User: The target is the bacterial addiction module toxin RelE: MEYEIRYYSEAVQDEILDLPDTLAARYVVLTRRMVALGPNLGEPHTKAMKSGLFELRLKGAEGIARVFYCTQVGRRIVMLHSFVKKTNRTPPRELDTAMSRLKEVKHENA

The starting nanobody is: EVQLVESGGGLVQPGGSLRLSCAASGFTFSSHLMSWVRQAPGKGLEWVAVILNGSGFTDYVDSVKGRFTISRDNAKKSLYLQMNSLRAEDTAVYYCARGALPLTSDSGFGLGVRGQGTLVTVSS

Where is the site?

Advisor: It is mostly helical, with hydrophobic RelE residues such as I16, L17, A24, V28 and V35 alongside the charged D21 and R32. A strand contributes E4, I5 and Y7. The starting nanobody has no reliable placement on the target. All structures and binding effects here are computed, not measured.

User: What does L33W do in the nanobody's CDR1?

Advisor: Predicted affinity is about the same, so the start remains the baseline. The tryptophan settles against RelE I16, L17, A24, Y27 and V28, whereas the leucine has no dependable contacts to compare. A large ring suits this hydrophobic patch, but brings no clear gain in this candidate.

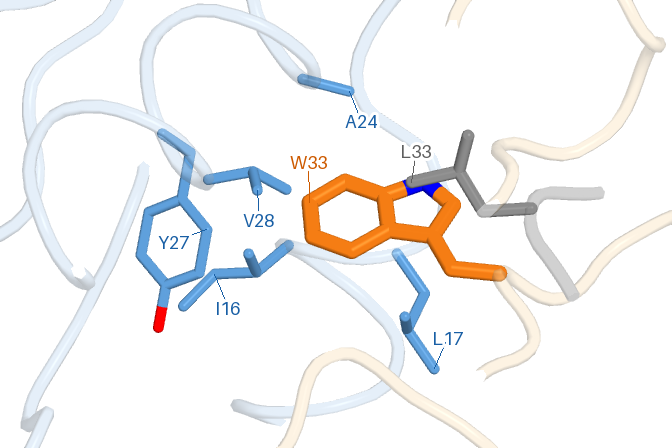
L33W is shown with the old side chain gray, the new one orange, and RelE I16, L17, A24, Y27 and V28 blue. Dashes in these pictures mark polar contacts in a single prediction; the text goes by what most predictions agree on, which may be fewer bonds.

User: And F109P, in CDR3?

Advisor: It is less likely to bind, by the model, and is dropped. Neither version docks reliably, so contacts cannot explain this. Proline removes an aromatic ring and restricts the backbone, and either could matter.

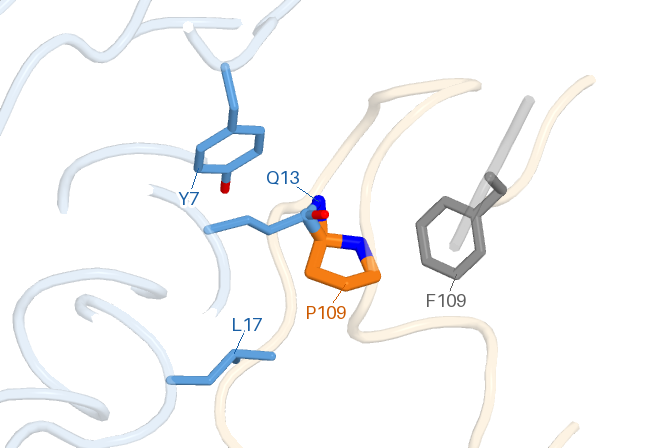
F109P appears near RelE Y7, Q13 and L17, with the old binder overlaid on the new pose.

User: What about N53L, in CDR2?

Advisor: Predicted affinity is lower, so N53 stays. A polar amide becomes a hydrophobic side chain, but without a trustworthy placement for either, the cause is unclear.

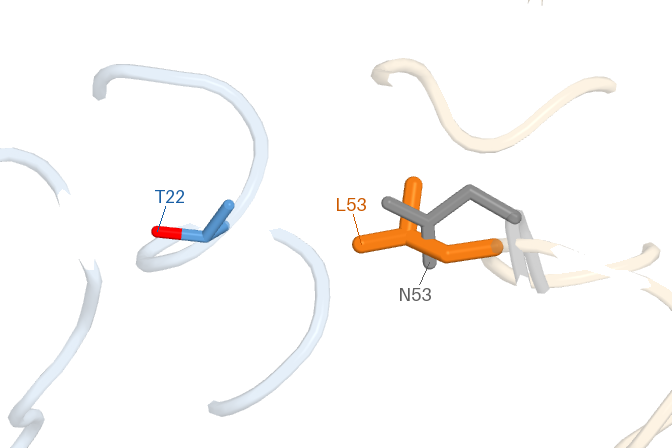
N53L appears near RelE T22, with the old binder overlaid on the new pose.

User: How does G112D fare?

Advisor: This CDR3 edit lowers predicted affinity and is set aside. Aspartate adds charge and removes glycine's flexibility, though neither design is placed well enough to tie that to a contact.

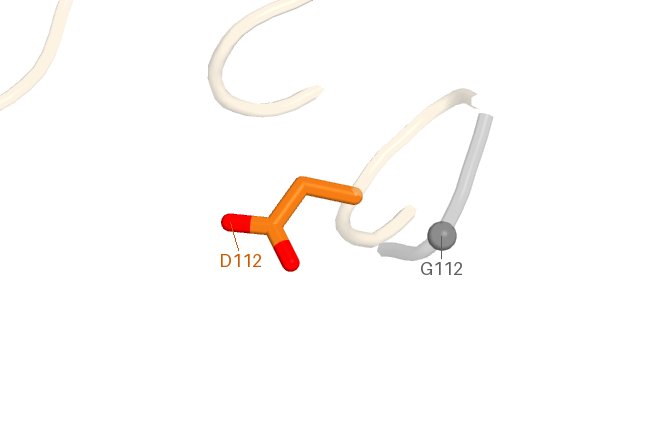
G112D is shown with the old binder overlaid on the new pose and no RelE residue close enough to draw.

User: Suppose N53P and S105Y come together.

Advisor: Predicted affinity is higher, and both edits enter the baseline. The previously uncertain complex now has a defined arrangement, in which Y105 of CDR3 rests against RelE E4 and P53 makes no consistent contact. Tyrosine may add surface against the strand while proline shapes CDR2, but this candidate cannot separate their effects.

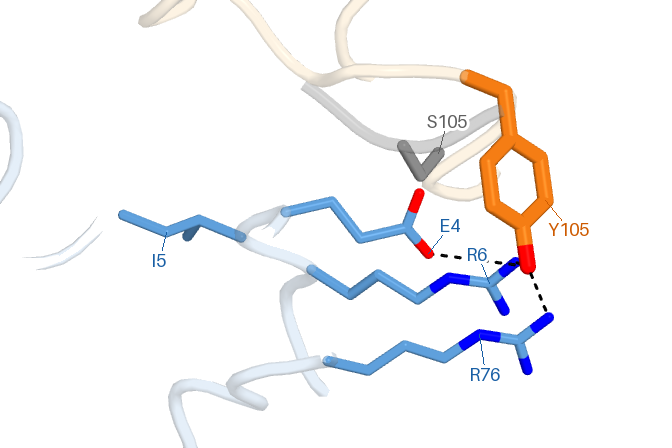
S105Y is shown with RelE E4, I5, R6 and R76.

User: What follows from G99Q with L103W, both in CDR3?

Advisor: The pair is much less likely to bind, by the model, and neither is kept. In the baseline, G99 grazes RelE Q13 and L17, and L103 lies against RelE I5. The candidate loses its reliable placement. Both edits add bulk, so crowding is plausible, but either could be responsible.

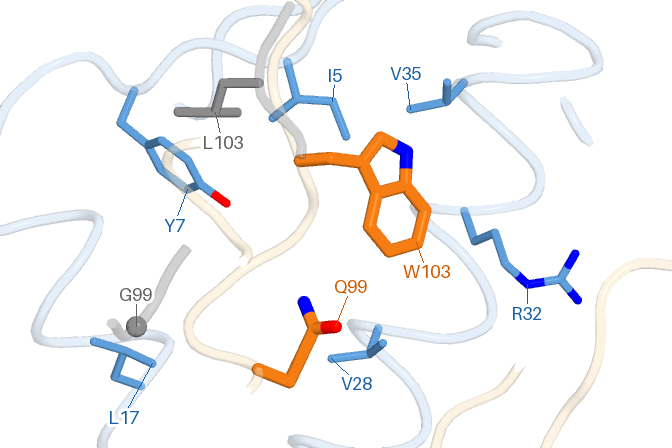
G99Q and L103W are shown with RelE I5, Y7, L17, V28, R32 and V35.

User: And L33D?

Advisor: Predicted affinity is far lower, leaving the baseline unchanged. L33 only brushes RelE L17, yet with aspartate the nanobody no longer docks convincingly. Burying a charge beside that hydrophobic patch is probably costly.

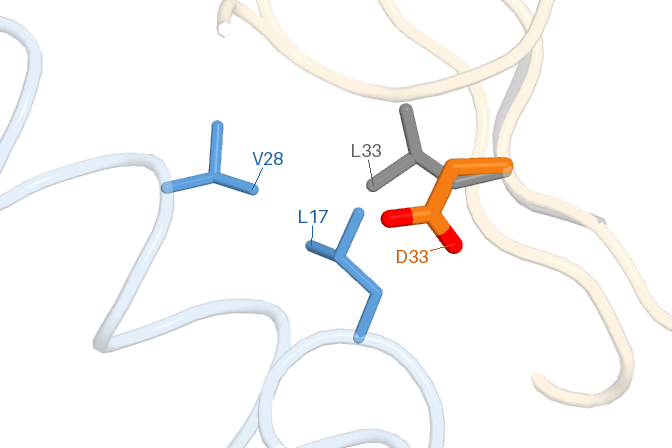
L33D is overlaid on the earlier pose, near RelE L17 and V28.

User: What happens with F109S?

Advisor: The model makes it less likely to bind, so F109 stays. The phenylalanine leans on RelE S9 and E10, while the serine candidate has no settled position. Proline also fares worse here, consistent with the ring providing useful contact surface.

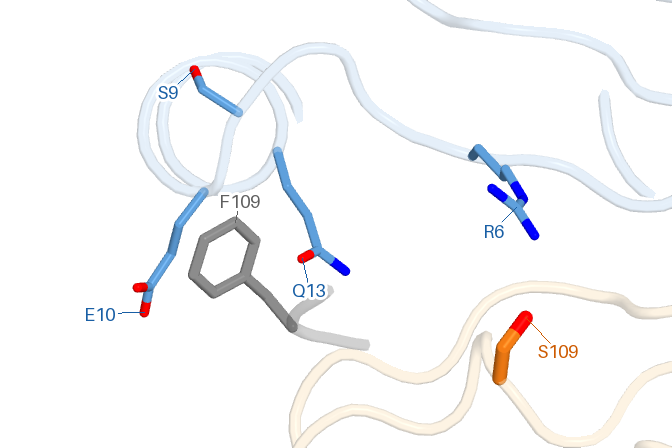
F109S is overlaid on the earlier pose, near RelE R6, S9, E10 and Q13.

User: What does L33W do on the present baseline?

Advisor: Predicted affinity is higher, and W33 is carried forward. Where leucine just reaches RelE L17, tryptophan sits against L17, A24 and V28 and hydrogen bonds to the L17 backbone, although nanobody L52 loses contact with RelE D21. The indole offers both a broad hydrophobic face and an NH donor. Since the same edit is neutral on the start, its benefit seems to depend on P53, Y105 or both.

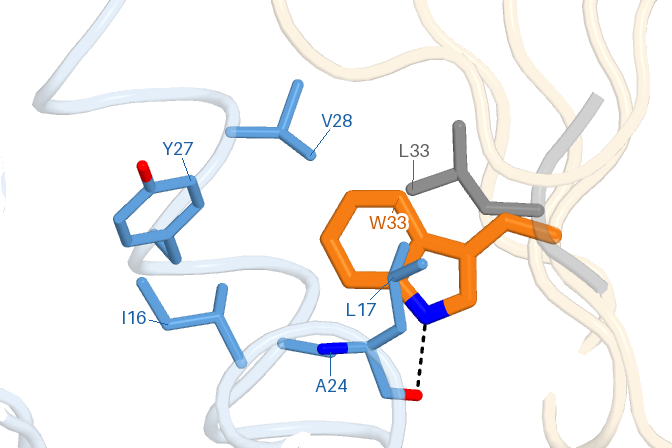
L33W is shown with RelE I16, L17, A24, Y27 and V28.

User: How about W33I with L101V?

Advisor: This candidate has much lower predicted affinity and is dropped. The baseline has W33 on its helical patch and L101 of CDR3 against RelE Y7, Q13 and L17, but the edited complex is uncertain. Both side chains shrink, and isoleucine cannot supply the indole's hydrogen bond. Either edit might account for the loss.

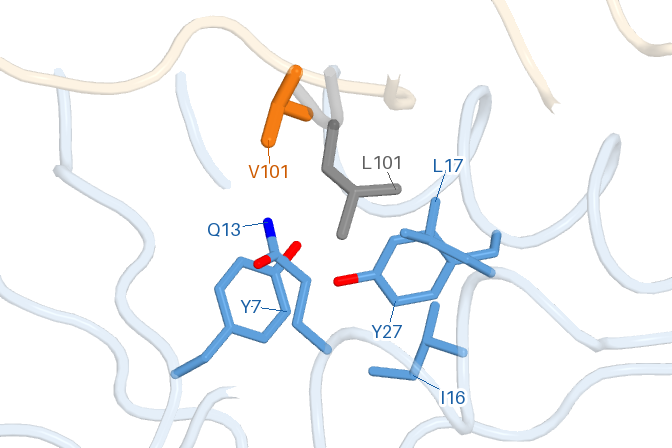
L101V is overlaid on the earlier pose, near RelE Y7, Q13, I16, L17 and Y27.

User: And W33F with P53H?

Advisor: Binding is far less likely, by the model, so the baseline holds. No dependable placement remains. Phenylalanine is aromatic but lacks the NH that W33 offers the RelE L17 backbone. Histidine replaces a proline that lightly touches RelE D21, and may alter the loop. Their shares of the effect are unknown.

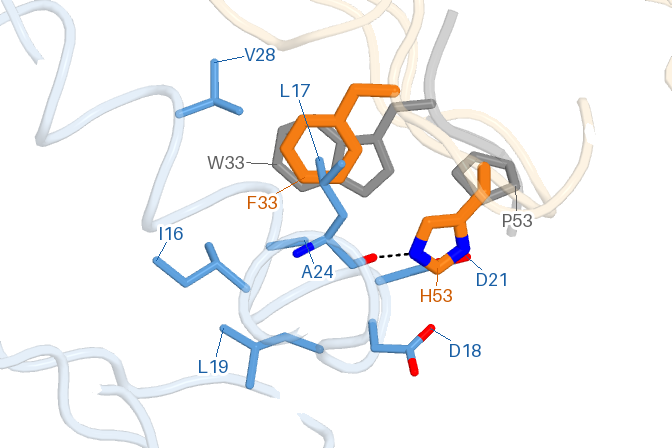
W33F and P53H are shown with RelE I16, L17, D18, L19, D21, A24 and V28.

User: What does S55D do in CDR2?

Advisor: It sharply lowers predicted affinity and is not kept. S55 hydrogen bonds to RelE D21 through both backbone and side chain, whereas the aspartate candidate has no clear docking position. Replacing a hydroxyl donor with a carboxylate beside another carboxylate probably causes repulsion.

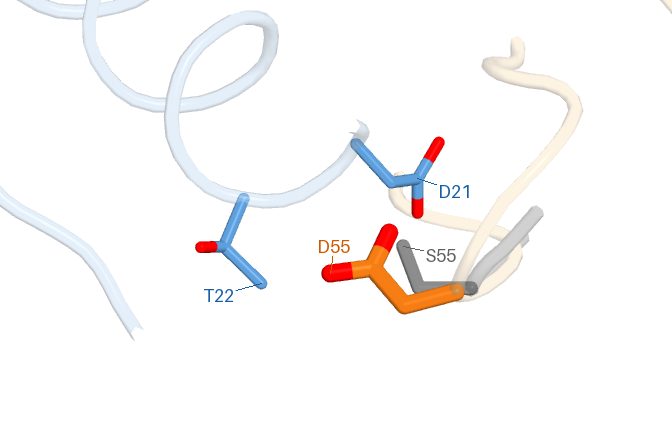
S55D is overlaid on the earlier pose, near RelE D21 and T22.

User: And L52I, in the same loop?

Advisor: Predicted affinity is essentially unchanged, and the baseline keeps leucine. Both isomers cover RelE A24 and A25. Nanobody G54 loses a backbone hydrogen bond to RelE D21, with no evident net cost.

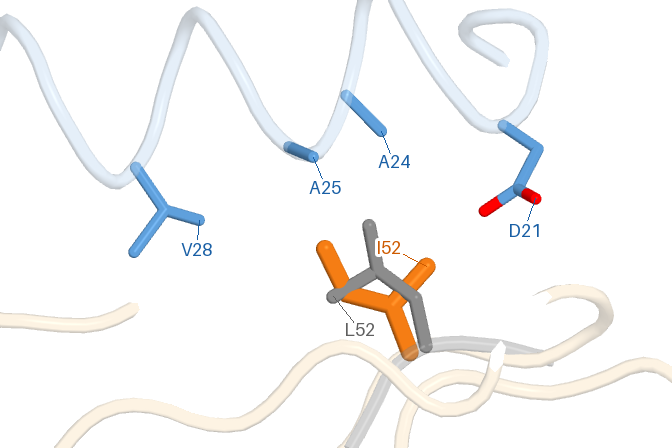
L52I is shown with RelE D21, A24, A25 and V28.

User: What about L52V?

Advisor: That candidate is much less likely to bind, by the model, so L52 stays. Leucine's contact with RelE A24 and A25 gives way to an uncertain complex. Isoleucine is also beta-branched and is tolerated, so valine may simply be too short to reach these small alanines.

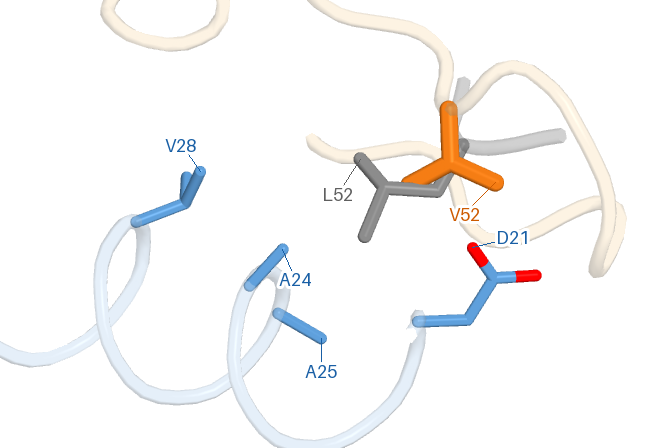
L52V is shown with RelE D21, A24, A25 and V28.

User: How does L103Y fare?

Advisor: Predicted affinity is much higher, making this the new baseline. L103 has no persistent contact in the preceding baseline. Y103 lies against RelE I5, T31, R32 and V35, and its backbone hydrogen bonds to that of I5. Nanobody Y105 also regains contact with RelE E4, while nanobody Y60 loses a backbone hydrogen bond to RelE R32. The ring appears to bridge strand and helix, perhaps holding CDR3 where the backbones can pair. Tryptophan here comes only with G99Q, so its own fit is unresolved.

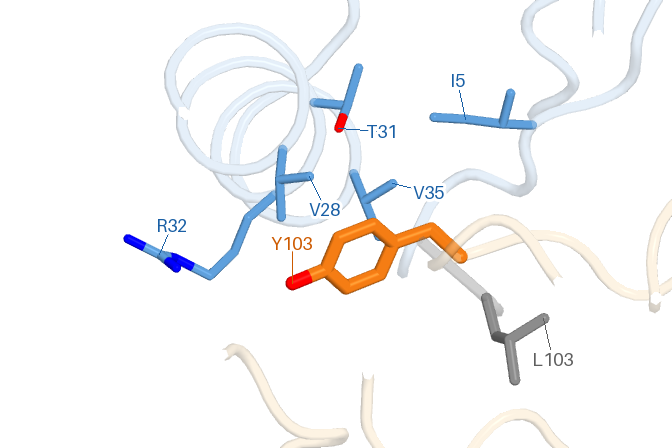
L103Y is shown with RelE I5, V28, T31, R32 and V35.

User: What about D59W with Y105F?

Advisor: Together they lower predicted affinity, and neither is kept. D59 in CDR2 contacts RelE V28 and forms a salt bridge with R32. Tryptophan touches both and adds V29, but gives up the bridge. F105 meets RelE E4 as tyrosine does. Elsewhere, nanobody Y103 loses its packing against RelE I5, and nanobody K65 no longer sits near the like-charged RelE R32. The lost salt bridge is a plausible cause, though the missing tyrosine hydroxyl could also matter.

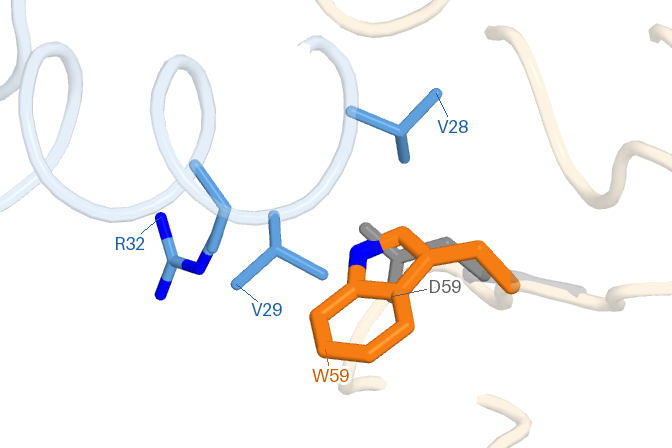
D59W is shown with RelE V28, V29 and R32.

User: And P53A?

Advisor: By the model it is less likely to bind, so proline stays. P53 has no stable target contact and alanine only skims RelE D21, so contacts do not explain the result. Proline's restricted backbone may help position the neighboring CDR2 residues.

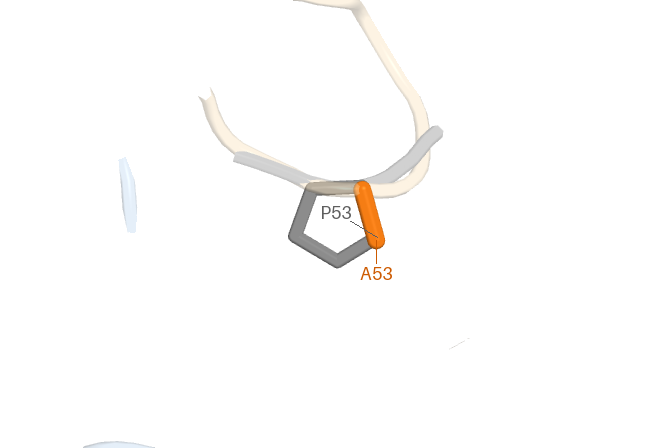
P53A is shown with no RelE residue close enough to draw.

User: Which candidate ranks best overall?

Advisor: The one carrying L33W, N53P, L103Y and S105Y, which has a confidently modelled interface and far higher predicted affinity than the start. Its sequence is: EVQLVESGGGLVQPGGSLRLSCAASGFTFSSHWMSWVRQAPGKGLEWVAVILPGSGFTDYVDSVKGRFTISRDNAKKSLYLQMNSLRAEDTAVYYCARGALPYTYDSGFGLGVRGQGTLVTVSS

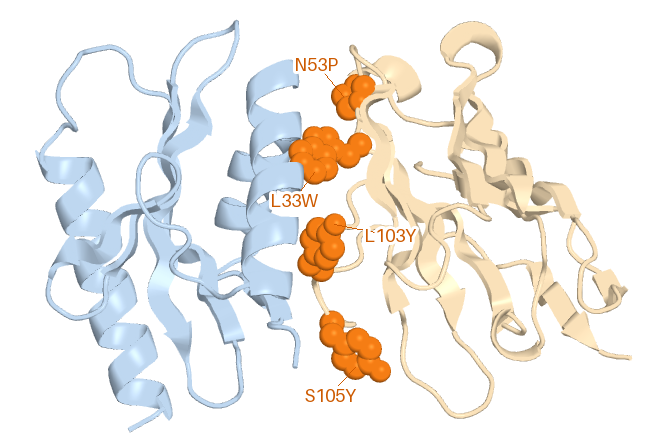
The whole complex shows RelE in pale blue and the nanobody in pale orange, with side chains that differ from the start as orange spheres.

User: What does this target want from a binder?

Advisor: The predictions favor aromatic residues that combine packing with hydrogen bonds to RelE's backbone: W33 on the hydrophobic patch around RelE L17, and Y103 between RelE I5 and the helix. Around them, nanobody F57, L101 and P102 supply hydrophobic contact, T104 hydrogen bonds to the RelE I5 backbone, and the rings of Y105 and F109 extend the interface. In CDR2, they favor leucine or isoleucine at 52, proline at 53, serine at 55 to donate to RelE D21, and probably an acid at 59 facing RelE R32.

They disfavor negative charge at nanobody positions 33 and 55, shortening 52 to valine, and removing the ring at 109. Shrinking 33 and 101, or enlarging 99, also looks risky, though that evidence comes only from paired edits.